The target is thymidylate kinase, with this sequence: MSSGTGLFVTFEGGEGAGKSTQIRRLAESLRANGYDVLLTREPGGSSGAEAVRHVLLSGAAEAFGTRMEAILFAAARNDHVEEVIRPALAAQTVVLCDRFMDSSRVYQGVTGNLEAEFIETLQRVAVNGIVPDCTLILDLPATAGLERARRRGATADLGPDRYEKEELQTHEKRREAFLDIAAREPERCHVIDAMQAEETIATAIFAVVEHHLLPRETPTTAAGDAENRAEAAHE

The starting binder was a nanobody of 115 residues: QLQLVESGGGLVQAGGSMRLSCAASRNIGRLVVGWHRQAPGKQRELVAKIFNEETSYADSVKGRFTISRDNTKNTVYLQMNSLKVEDTAVYYCAALLQQLQEEYWGQGTQVTVSS

Backbone model:
């Protein structure tokens, strides 16, 4: 959609990449620049999606197989899209979403060993025409991501030399899958080196998102009616 | 929500054995489950973890402790053999759901090893 529509931004990457921190920092920067911002995440963000999240957290889907799990993620996504994301975009809101369709491609598709066409069909139905304008892939080596997640969480303190071989291989496979998506969709996806300092990462992210905002209507504190007339005349 | 309940702690003499249990309120096959311990005045440390039948251990407990699980009972065990006074701590069970990035902790069970 051209002028008058919000911007849909998603954050993707493996565990320990710093997505939640960077989402919060980006929201603060965008609000300081006059944008309306909605923070959300998946699975969840709408009442139906939160109900499905509860089922997924219960482990019930795992008992019925990986295809059932993938369908439940897609169902949550569809409710989230129709009840929250689409209305926010129509209201010219910048939507920042922690995980979206690319997480299903990686977690259910690649490391969940489901057929790529099945996963793509589920995403097409779930997103119902809503595709992110910009996807930030926070990238770091699997060992670094696991170390960061472990320092913050329950599984901290064995260090890289104590990783289980399968766990590290799974995380590296997920990392490569995200990078492969970015290589196939370079207009939408932007790989951000998450090994950098938190502020450096935040600055890079803001620059990417601001670039996606430039062909759109400027914030009300900018240039005013002349830019709006020029955009309308050009189109 | 996932709940984790530890049991099996208590008082044991040095050189003895003890088995801790961690009962989960859901199936555990896809969880990363770990046992942590916190001695008085010390930082919490990971002791052992299990994921997809793969196990790992802290150097201080290798050869003495064994982590295992029973998926039919949704329970993870820590078998502790050749216990030392320095193994005295509160032992916590913890679990991680990776994609949803949810982390869960039990309330802990005290293990006291007397000389």
């Amino acid at each position: 959609m051209s002028s008058g529509t919000g911007l849909f931004v998603t954050f993707e990457g493996g565990e320990g990449a710093g997505k939640s921190t960077q989402i919060r920092r980006l929201a603060e920067s965008l609000r300081a620049n006059g944008y309306d911002v909605l923070l959300t995440r998946e699975p969840g963000g709408s009442s139906g999606a939160e109900a499905v999240r509860h089922v997924l957290l219960s482990g019930a889907a795992e008992a019925f197989g990986t295809r059932m799990e993938a369908i439940l993620f897609a169902a949550a996504r569809n409710d989230h899209v129709e009840e929250v994301i689409r209305p926010a975009l129509a209201a010219q809101t910048v939507v920042l979403c922690d995980r979206f369709m690319d997480s299903s491609r990686v977690y259910q598709g690649v490391t969940g060993n489901l057929e790529a066409e099945f996963i793509e069909t589920l995403q097409r139905v779930a997103v119902n025409g809503i595709v992110p304008d910009c996807t930030l892939i926070l990238d770091l080596p699997a060992t670094a991501g696991l170390e960061r997640a472990r320092r913050r969480g329950a599984t901290a303190d064995l260090g890289p030399d104590r990783y289980e071989k399968e766990e590290l291989q799974t995380h590296e496979k997920r990392r490569e899958a995200f990078l492969d998506i970015a290589a196939r969709e370079p207009e939408r996806c932007h790989v951000i080196d998450a090994m950098q300092a938190e502020e450096t990462i935040a600055t890079a992210i803001f620059a990417v998102v601001e670039h996606h905002l430039l062909p759109r209507e400027t914030p009300t504190t900018a240039a005013g009616d002349a830019e709006n007339r020029a955009e309308a005349a050009h189109e | 929500q996932l709940q984790l309940v530890e049991s099996g702690g208590g008082l044991v003499q040095a050189g003895g054995s003890m088995r801790l249990s961690c009962a989960a309120s859901r199936n555990i096959g896809r969880l990363v489950v770990g046992w942590h311990r916190q001695a008085p005045g010390k930082q919490r440390e990971l002791v052992a973890k299990i994921f997809n039948e793969e196990t790992s251990y802290a150097d201080s407990v290798k050869g003495r402790f064994t982590i295992s699980r029973d998926n039919t009972k949704n329970t993870v065990y820590l078998q502790m053999n050749s216990l030392k006074v320095e193994d005295t701590a509160v032992y916590y069970c913890a679990a991680l759901l990776q994609q949803l990035q949810e982390e869960y902790w039990g309330q802990g069970t005290q293990v006291t090893v007397s000389s």

The site was made mostly of target helices and loops. It combined a hydrophobic patch (Pro43, Leu57, Phe73 and Tyr107) with many charged residues, including Arg53, Arg99, Arg150 and an acidic stretch at Glu164, Glu166 and Glu167. Of the nanobody's three binding loops, CDR3 lay against the hydrophobic patch, CDR2 faced the acidic stretch, and CDR1 sat by the target's Glu62 and Glu69.

All structures and effects described here are computed predictions and may not reflect real binding. Residues are numbered sequentially along each chain, with no antibody numbering scheme.

Step 1 changed asparagine 27 to histidine and arginine 30 to tyrosine, both in CDR1. By the model's reckoning, this variant was a weaker binder than the start, which remained the running best. Asn27 had hydrogen-bonded to the backbone of the target's Gly59, and Arg30 had formed a salt bridge with its Glu69. The variant could not be placed reliably. Losing the charge pair may have mattered, but the two replacements were not tested separately.

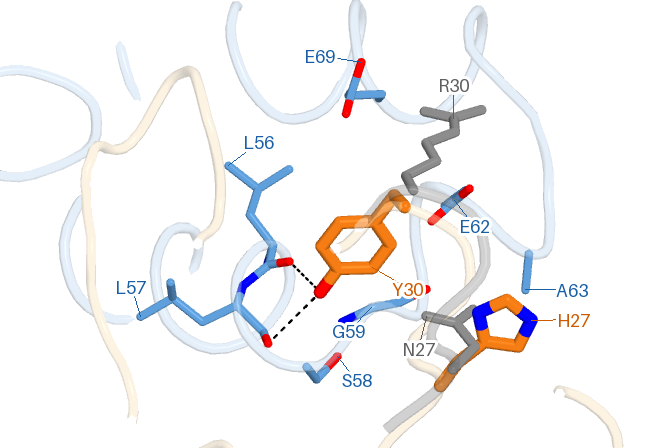
Asparagine 27 to histidine and arginine 30 to tyrosine near target Gly59, Glu62 and Glu69, with old side chains gray, new ones orange and target residues blue. Dashes in these pictures mark polar contacts in a single prediction; the text counts only contacts that most of the models share.

Step 2 changed lysine 49 to tyrosine and glutamate 54 to isoleucine in CDR2. The predicted strength of binding grew, and both were kept. Lys49 had paired with the target's Glu167 but also sat near its positive Arg150. The neutral tyrosine rested against target Arg150 and Tyr163, plausibly trading repulsion for packing. Glu54 had touched the target's Glu164 and Glu166, and isoleucine reached Glu167 as well.

The whole nanobody also shifted, adding hydrogen bonds from its Arg44, Gln99 and Gln101 to the target's Thr155, Glu15 and Lys19, respectively. Neither replacement can take the credit alone.

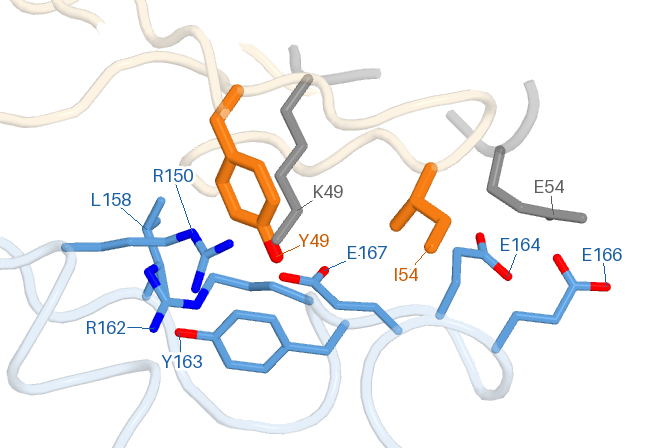
Lysine 49 to tyrosine and glutamate 54 to isoleucine, with target Arg150, Tyr163 and Glu167.

Step 3 changed glutamine 99 to serine in CDR3. In the model, this rendered the binder far less sticky toward the target. Gln99 had lain against the target's Phe73 and Tyr107 and hydrogen-bonded to Gln108, while its backbone bonded to target Glu15 and Arg99. Serine is polar too, but probably too short to span those rings and reach the same partner. No dependable binding arrangement emerged, and glutamine stayed.

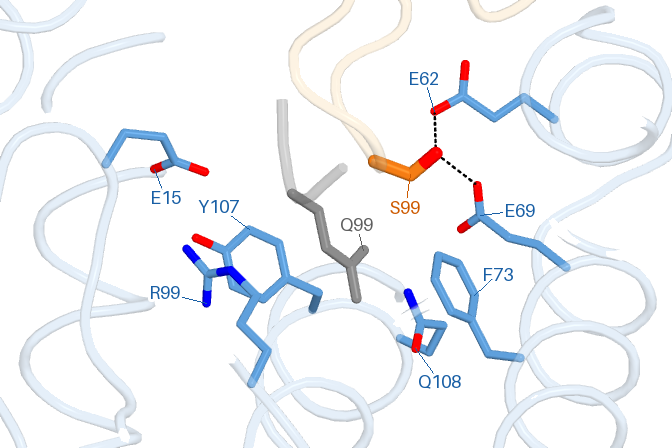
Glutamine 99 to serine, with target Phe73, Tyr107 and Gln108.

Step 4 returned tyrosine 49 to lysine and changed glutamine 99 to leucine. The pair left predicted affinity much lower and was dropped. It removed the ring that had rested on target Arg150, along with the amide that had bonded to target Gln108. Leucine offers similar bulk to glutamine but no side-chain hydrogen bond. With the variant's position uncertain, either loss could have contributed.

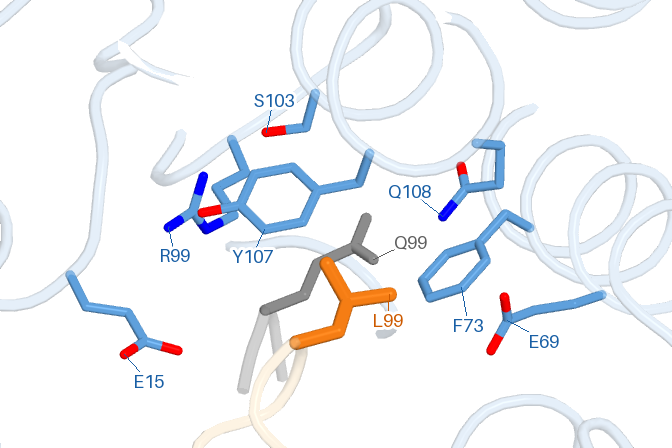
Glutamine 99 to leucine, with target Phe73, Tyr107 and Gln108.

When step 5 changed leucine 96 to tyrosine in CDR3, the result was tighter predicted binding. Leucine had only grazed the target's Ala149 and Arg152, whereas tyrosine hydrogen-bonded to its Glu15. A longer side chain with a hydroxyl tip seems better suited to such polar surroundings. Elsewhere, the binder's Asn27 gained a hydrogen bond to target Glu62, and the backbone of its Tyr57 gained one to target Arg162. Tyr96 was carried forward.

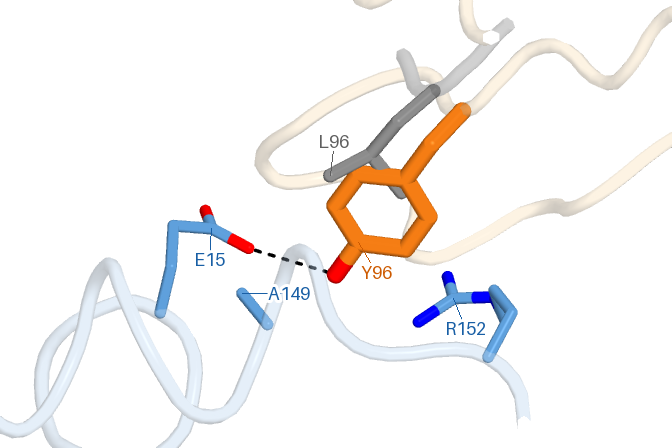
Leucine 96 to tyrosine, with target Glu15, Ala149 and Arg152.

Step 6, asparagine 27 to glutamine, seemed to do little to modelled binding. The longer amide lost the hydrogen bond to the target's Glu62 and merely brushed that residue and Gly59, which suggests the bond was worth little. The running best kept Asn27.

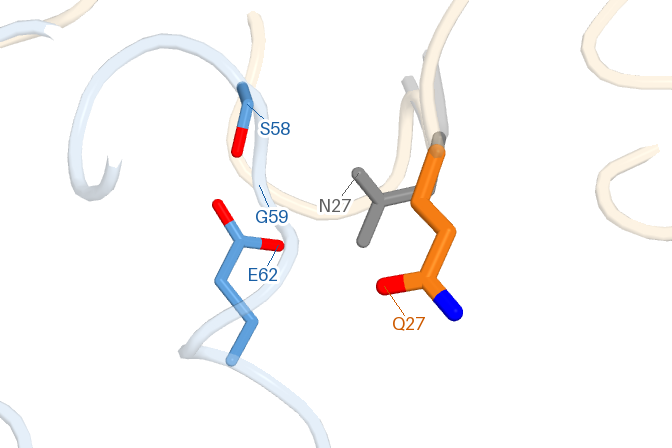
Asparagine 27 to glutamine, with target Ser58, Gly59 and Glu62.

Step 7 changed glutamine 99 to lysine. The model judged this a far weaker binder than the running best and found no convincing fit, so it was set aside. Lysine is long enough to lie along the target's Phe73 and Tyr107, but it ends in a positive charge. That may be costly beside hydrophobic surface and the target's own Arg99.

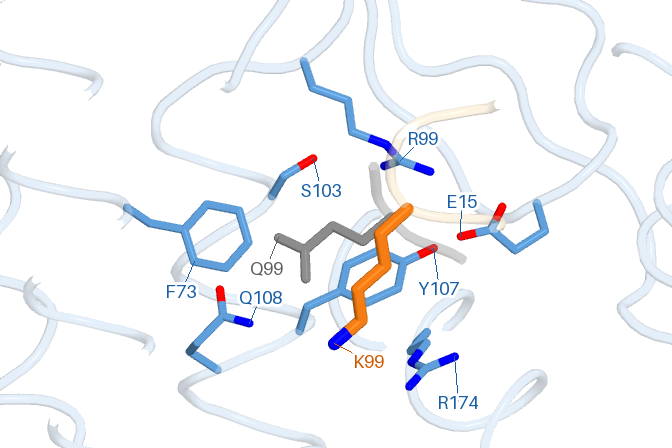
Glutamine 99 to lysine, laid onto the earlier design's pose, with target Phe73, Arg99 and Tyr107.

Step 8 changed tyrosine 57 to tryptophan in CDR2 and glutamate 103 to tryptophan in CDR3. Expected binding strength shrank sharply, and neither was kept. Glu103 had formed a salt bridge with the target's Arg152, which tryptophan cannot do, while Tyr57 had bonded to target Arg162 through its backbone. The lost charge or the added bulk could be responsible, but there was no reliable structure to tell which.

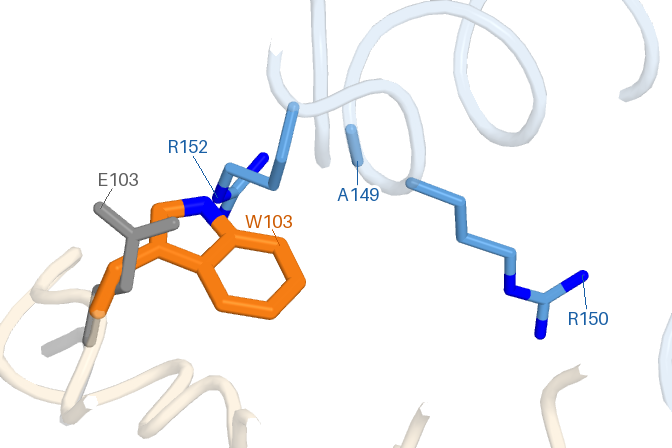
Glutamate 103 to tryptophan, laid onto the earlier design's pose, with target Ala149, Arg150 and Arg152.

Step 9 changed isoleucine 54 to aspartate, which made the binder stickier in the prediction and joined the running best. Isoleucine had leaned on the target's Glu164 and Glu167. Aspartate brought a negative charge close to both and to Glu166, normally a penalty, but it also hydrogen-bonded to the backbone of target Glu167.

The binder's framework residues Arg44 and Leu46 gained backbone hydrogen bonds to target Thr155, and its Tyr96 settled against target Arg152. Together these gains may have outweighed the repulsion.

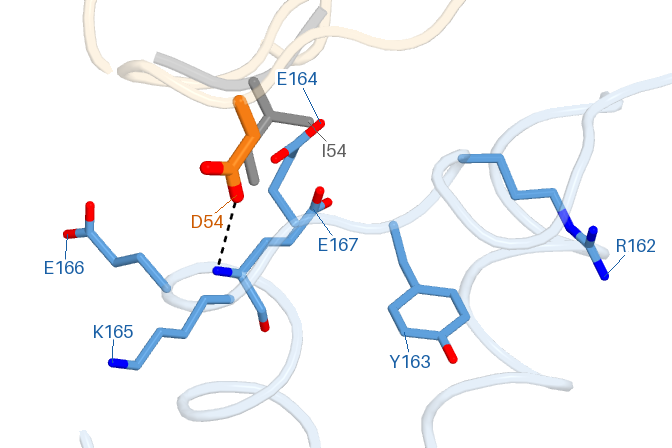
Isoleucine 54 to aspartate, with target Glu164, Glu166 and Glu167.

Step 10 changed valine 32 to isoleucine in CDR1 and glutamine 99 to alanine. Computed affinity came out far lower, and both were discarded. Val32 had touched the target's Arg150, where a larger residue might be crowded. Alanine removed nearly all of the side chain that had met target Phe73, Tyr107 and Gln108. The earlier steps make position 99 the likelier cause, though the variant gave no trustworthy complex to check.

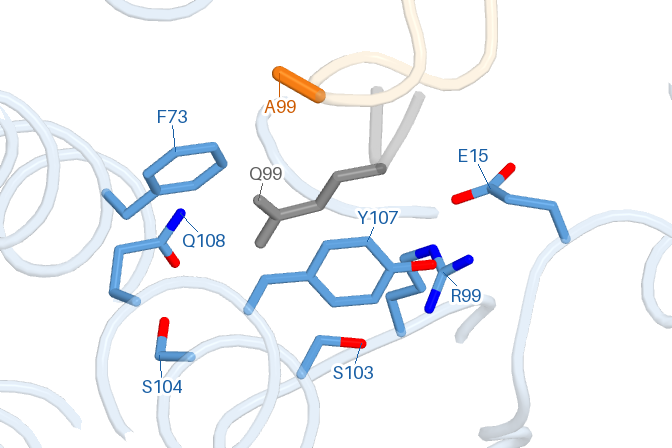
Glutamine 99 to alanine, with target Phe73, Tyr107 and Gln108.

Step 11 changed tyrosine 96 to glutamate and glutamine 99 to tyrosine, and much looser predicted binding followed. The first put an acid where tyrosine had bonded to the target's acidic Glu15. The second put a broad ring where a slender amide had reached target Gln108. Repulsion and crowding are both plausible, but the model could not settle on a placement. The running best was unchanged.

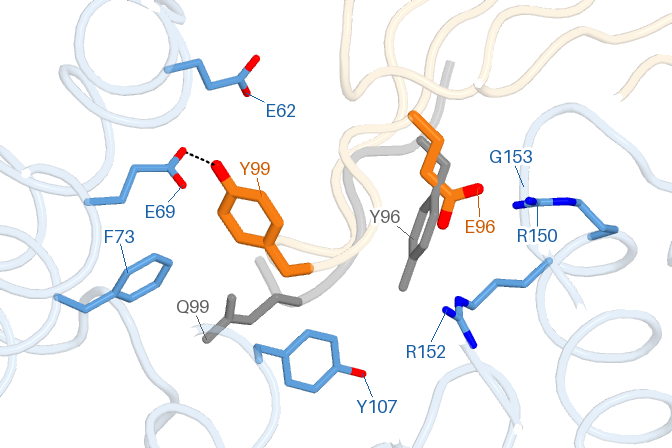
Tyrosine 96 to glutamate and glutamine 99 to tyrosine, with target Phe73, Tyr107 and Arg152.

Step 12, asparagine 27 to isoleucine with leucine 100 to valine, appeared to hurt modelled binding badly and was dropped. In CDR3, Leu100 had nestled among the target's Pro43, Leu56, Leu57 and Phe73, a space that the shorter valine may fill poorly. Isoleucine also could not reproduce Asn27's hydrogen bond to target Glu62. The new complex was too uncertain to apportion the loss.

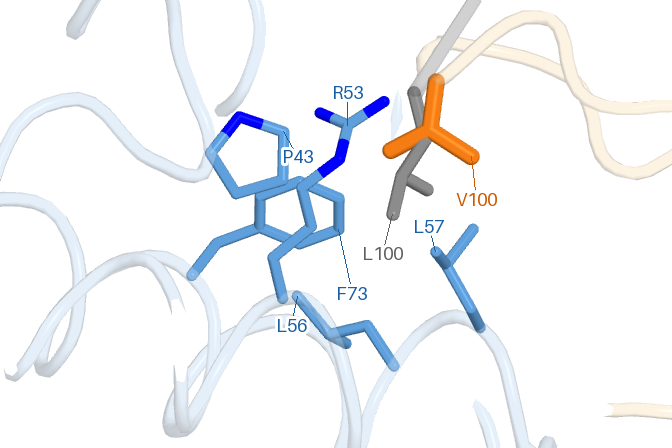
Leucine 100 to valine, with target Pro43, Leu56, Leu57 and Phe73.

Step 13 changed tyrosine 104 to valine at the end of CDR3. By the model's estimate this was a far weaker binder, with no well-defined position on the target, so tyrosine stayed. Tyr104 had only skimmed the target's Leu57, and the contacts do not explain the result. Its ring may help hold the loop in shape.

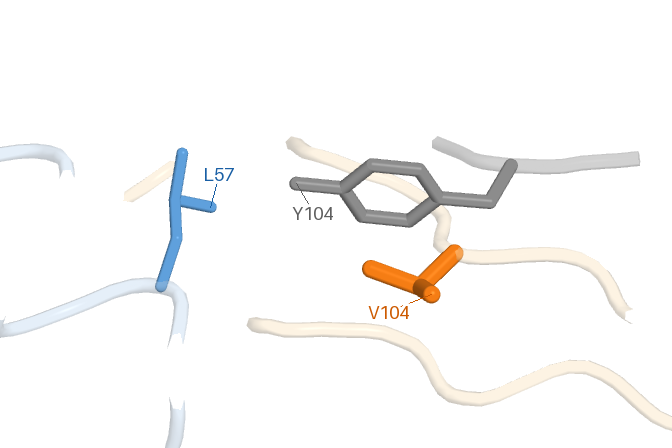
Tyrosine 104 to valine, with target Leu57.

Step 14 changed aspartate 54 to glutamate and threonine 55 to serine. Predicted binding persisted at about the same strength, and the pair was not adopted. Glu54 lay against the target's Glu164 and Glu166 without the bond to the Glu167 backbone, while binder position 55 hardly met the target either way. New contacts elsewhere, including a hydrogen bond from the binder's Asn27 to target Gly59, may have compensated.

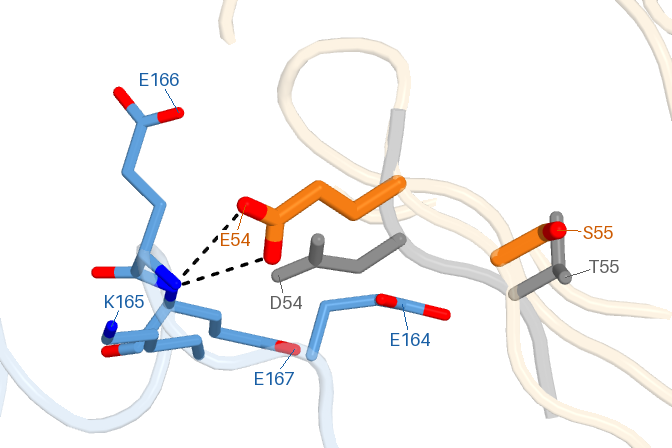
Aspartate 54 to glutamate and threonine 55 to serine, with target Glu164 through Glu167.

Step 15 changed glutamine 98 to glutamate and glutamine 101 to glutamate in CDR3. The modelled binder became stickier toward the target, and both were kept. Gln98 had hydrogen-bonded to the target's Arg174, whereas Glu98 formed salt bridges with Arg174 and Arg150 and a hydrogen bond to His171. Gln101 had hydrogen-bonded to the target's Lys19, Asp98 and Arg99, and Glu101 formed salt bridges with the two basic ones.

Glutamate keeps roughly the shape of glutamine while adding a charge, and the attraction apparently outweighed the nearness of the target's acidic Glu15 and Asp98. CDR2 adjusted too, gaining hydrogen bonds to target Lys165 and Glu166, while its Tyr49 took over from Phe51 against target Glu167. The benefit can only be assigned to the pair.

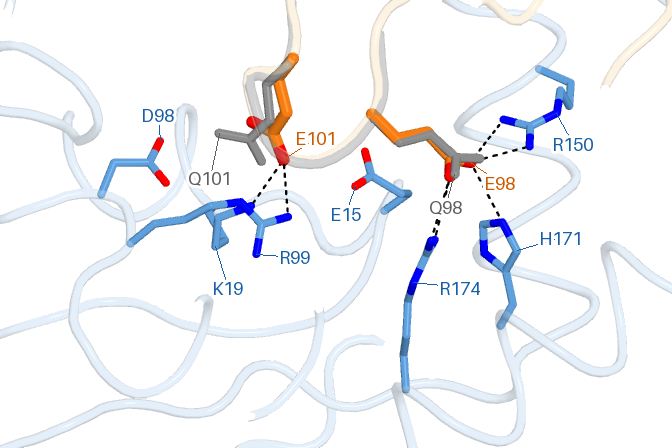
Glutamines 98 and 101 to glutamate, with target Lys19, Arg99, Arg150 and Arg174.

Step 16 changed tyrosine 57 to valine, which left expected affinity about where it was. By then Tyr57 made only glancing contact with the target loop from Asp157 to Gly159, and valine just brushed Leu158 there. The ring seemed to add little at the interface, though it was retained.

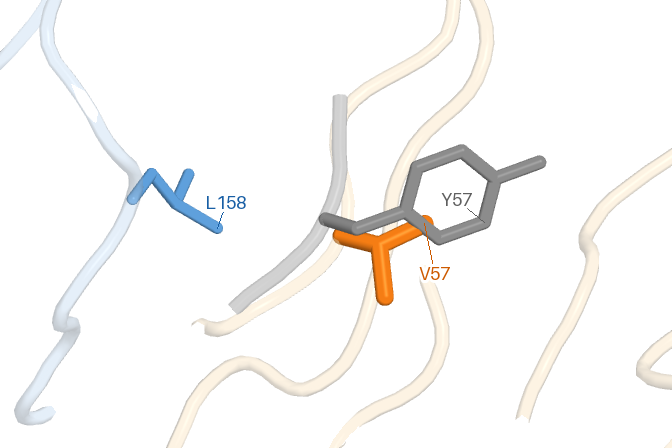
Tyrosine 57 to valine, with target Leu158.

The best design overall came from step 15 and was predicted to bind far better than the start, with a confidently modelled interface. It differed from the start by Tyr49, Asp54, Tyr96, Glu98 and Glu101.

Its sequence was: QLQLVESGGGLVQAGGSMRLSCAASRNIGRLVVGWHRQAPGKQRELVAYIFNEDTSYADSVKGRFTISRDNTKNTVYLQMNSLKVEDTAVYYCAAYLEQLEEEYWGQGTQVTVSS

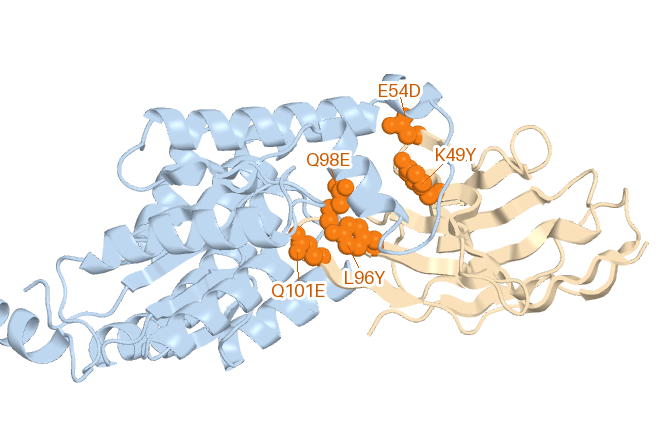
The final complex, with the target pale blue, the binder pale orange and side chains that differ from the start as orange spheres.

Against this target, the predictions favor a binder anchored by CDR3, with a neutral glutamine at 99 reaching the target's Phe73, Tyr107 and Gln108, and a leucine at 100 in the adjoining hydrophobic patch. Around that core they favor acids at 98 and 101 through 103, facing the target's lysine and arginines, and a tyrosine at 96 bonding to its Glu15. Support came from Tyr49 against target Arg150, Asp54 bonding to the backbone of the acidic stretch, and the CDR1 arginines paired with target Glu62 and Glu69.

The predictions argue against replacing the binder's Gln99 or shrinking Tyr104 and, less directly because those replacements came in pairs, against shortening Leu100 or removing the charges of Arg30 and Glu103. Glutamine at 27 and valine at 57 were tolerated. Nearby like charge was also acceptable to the model, particularly where the side chain gained a salt bridge or a backbone hydrogen bond in return.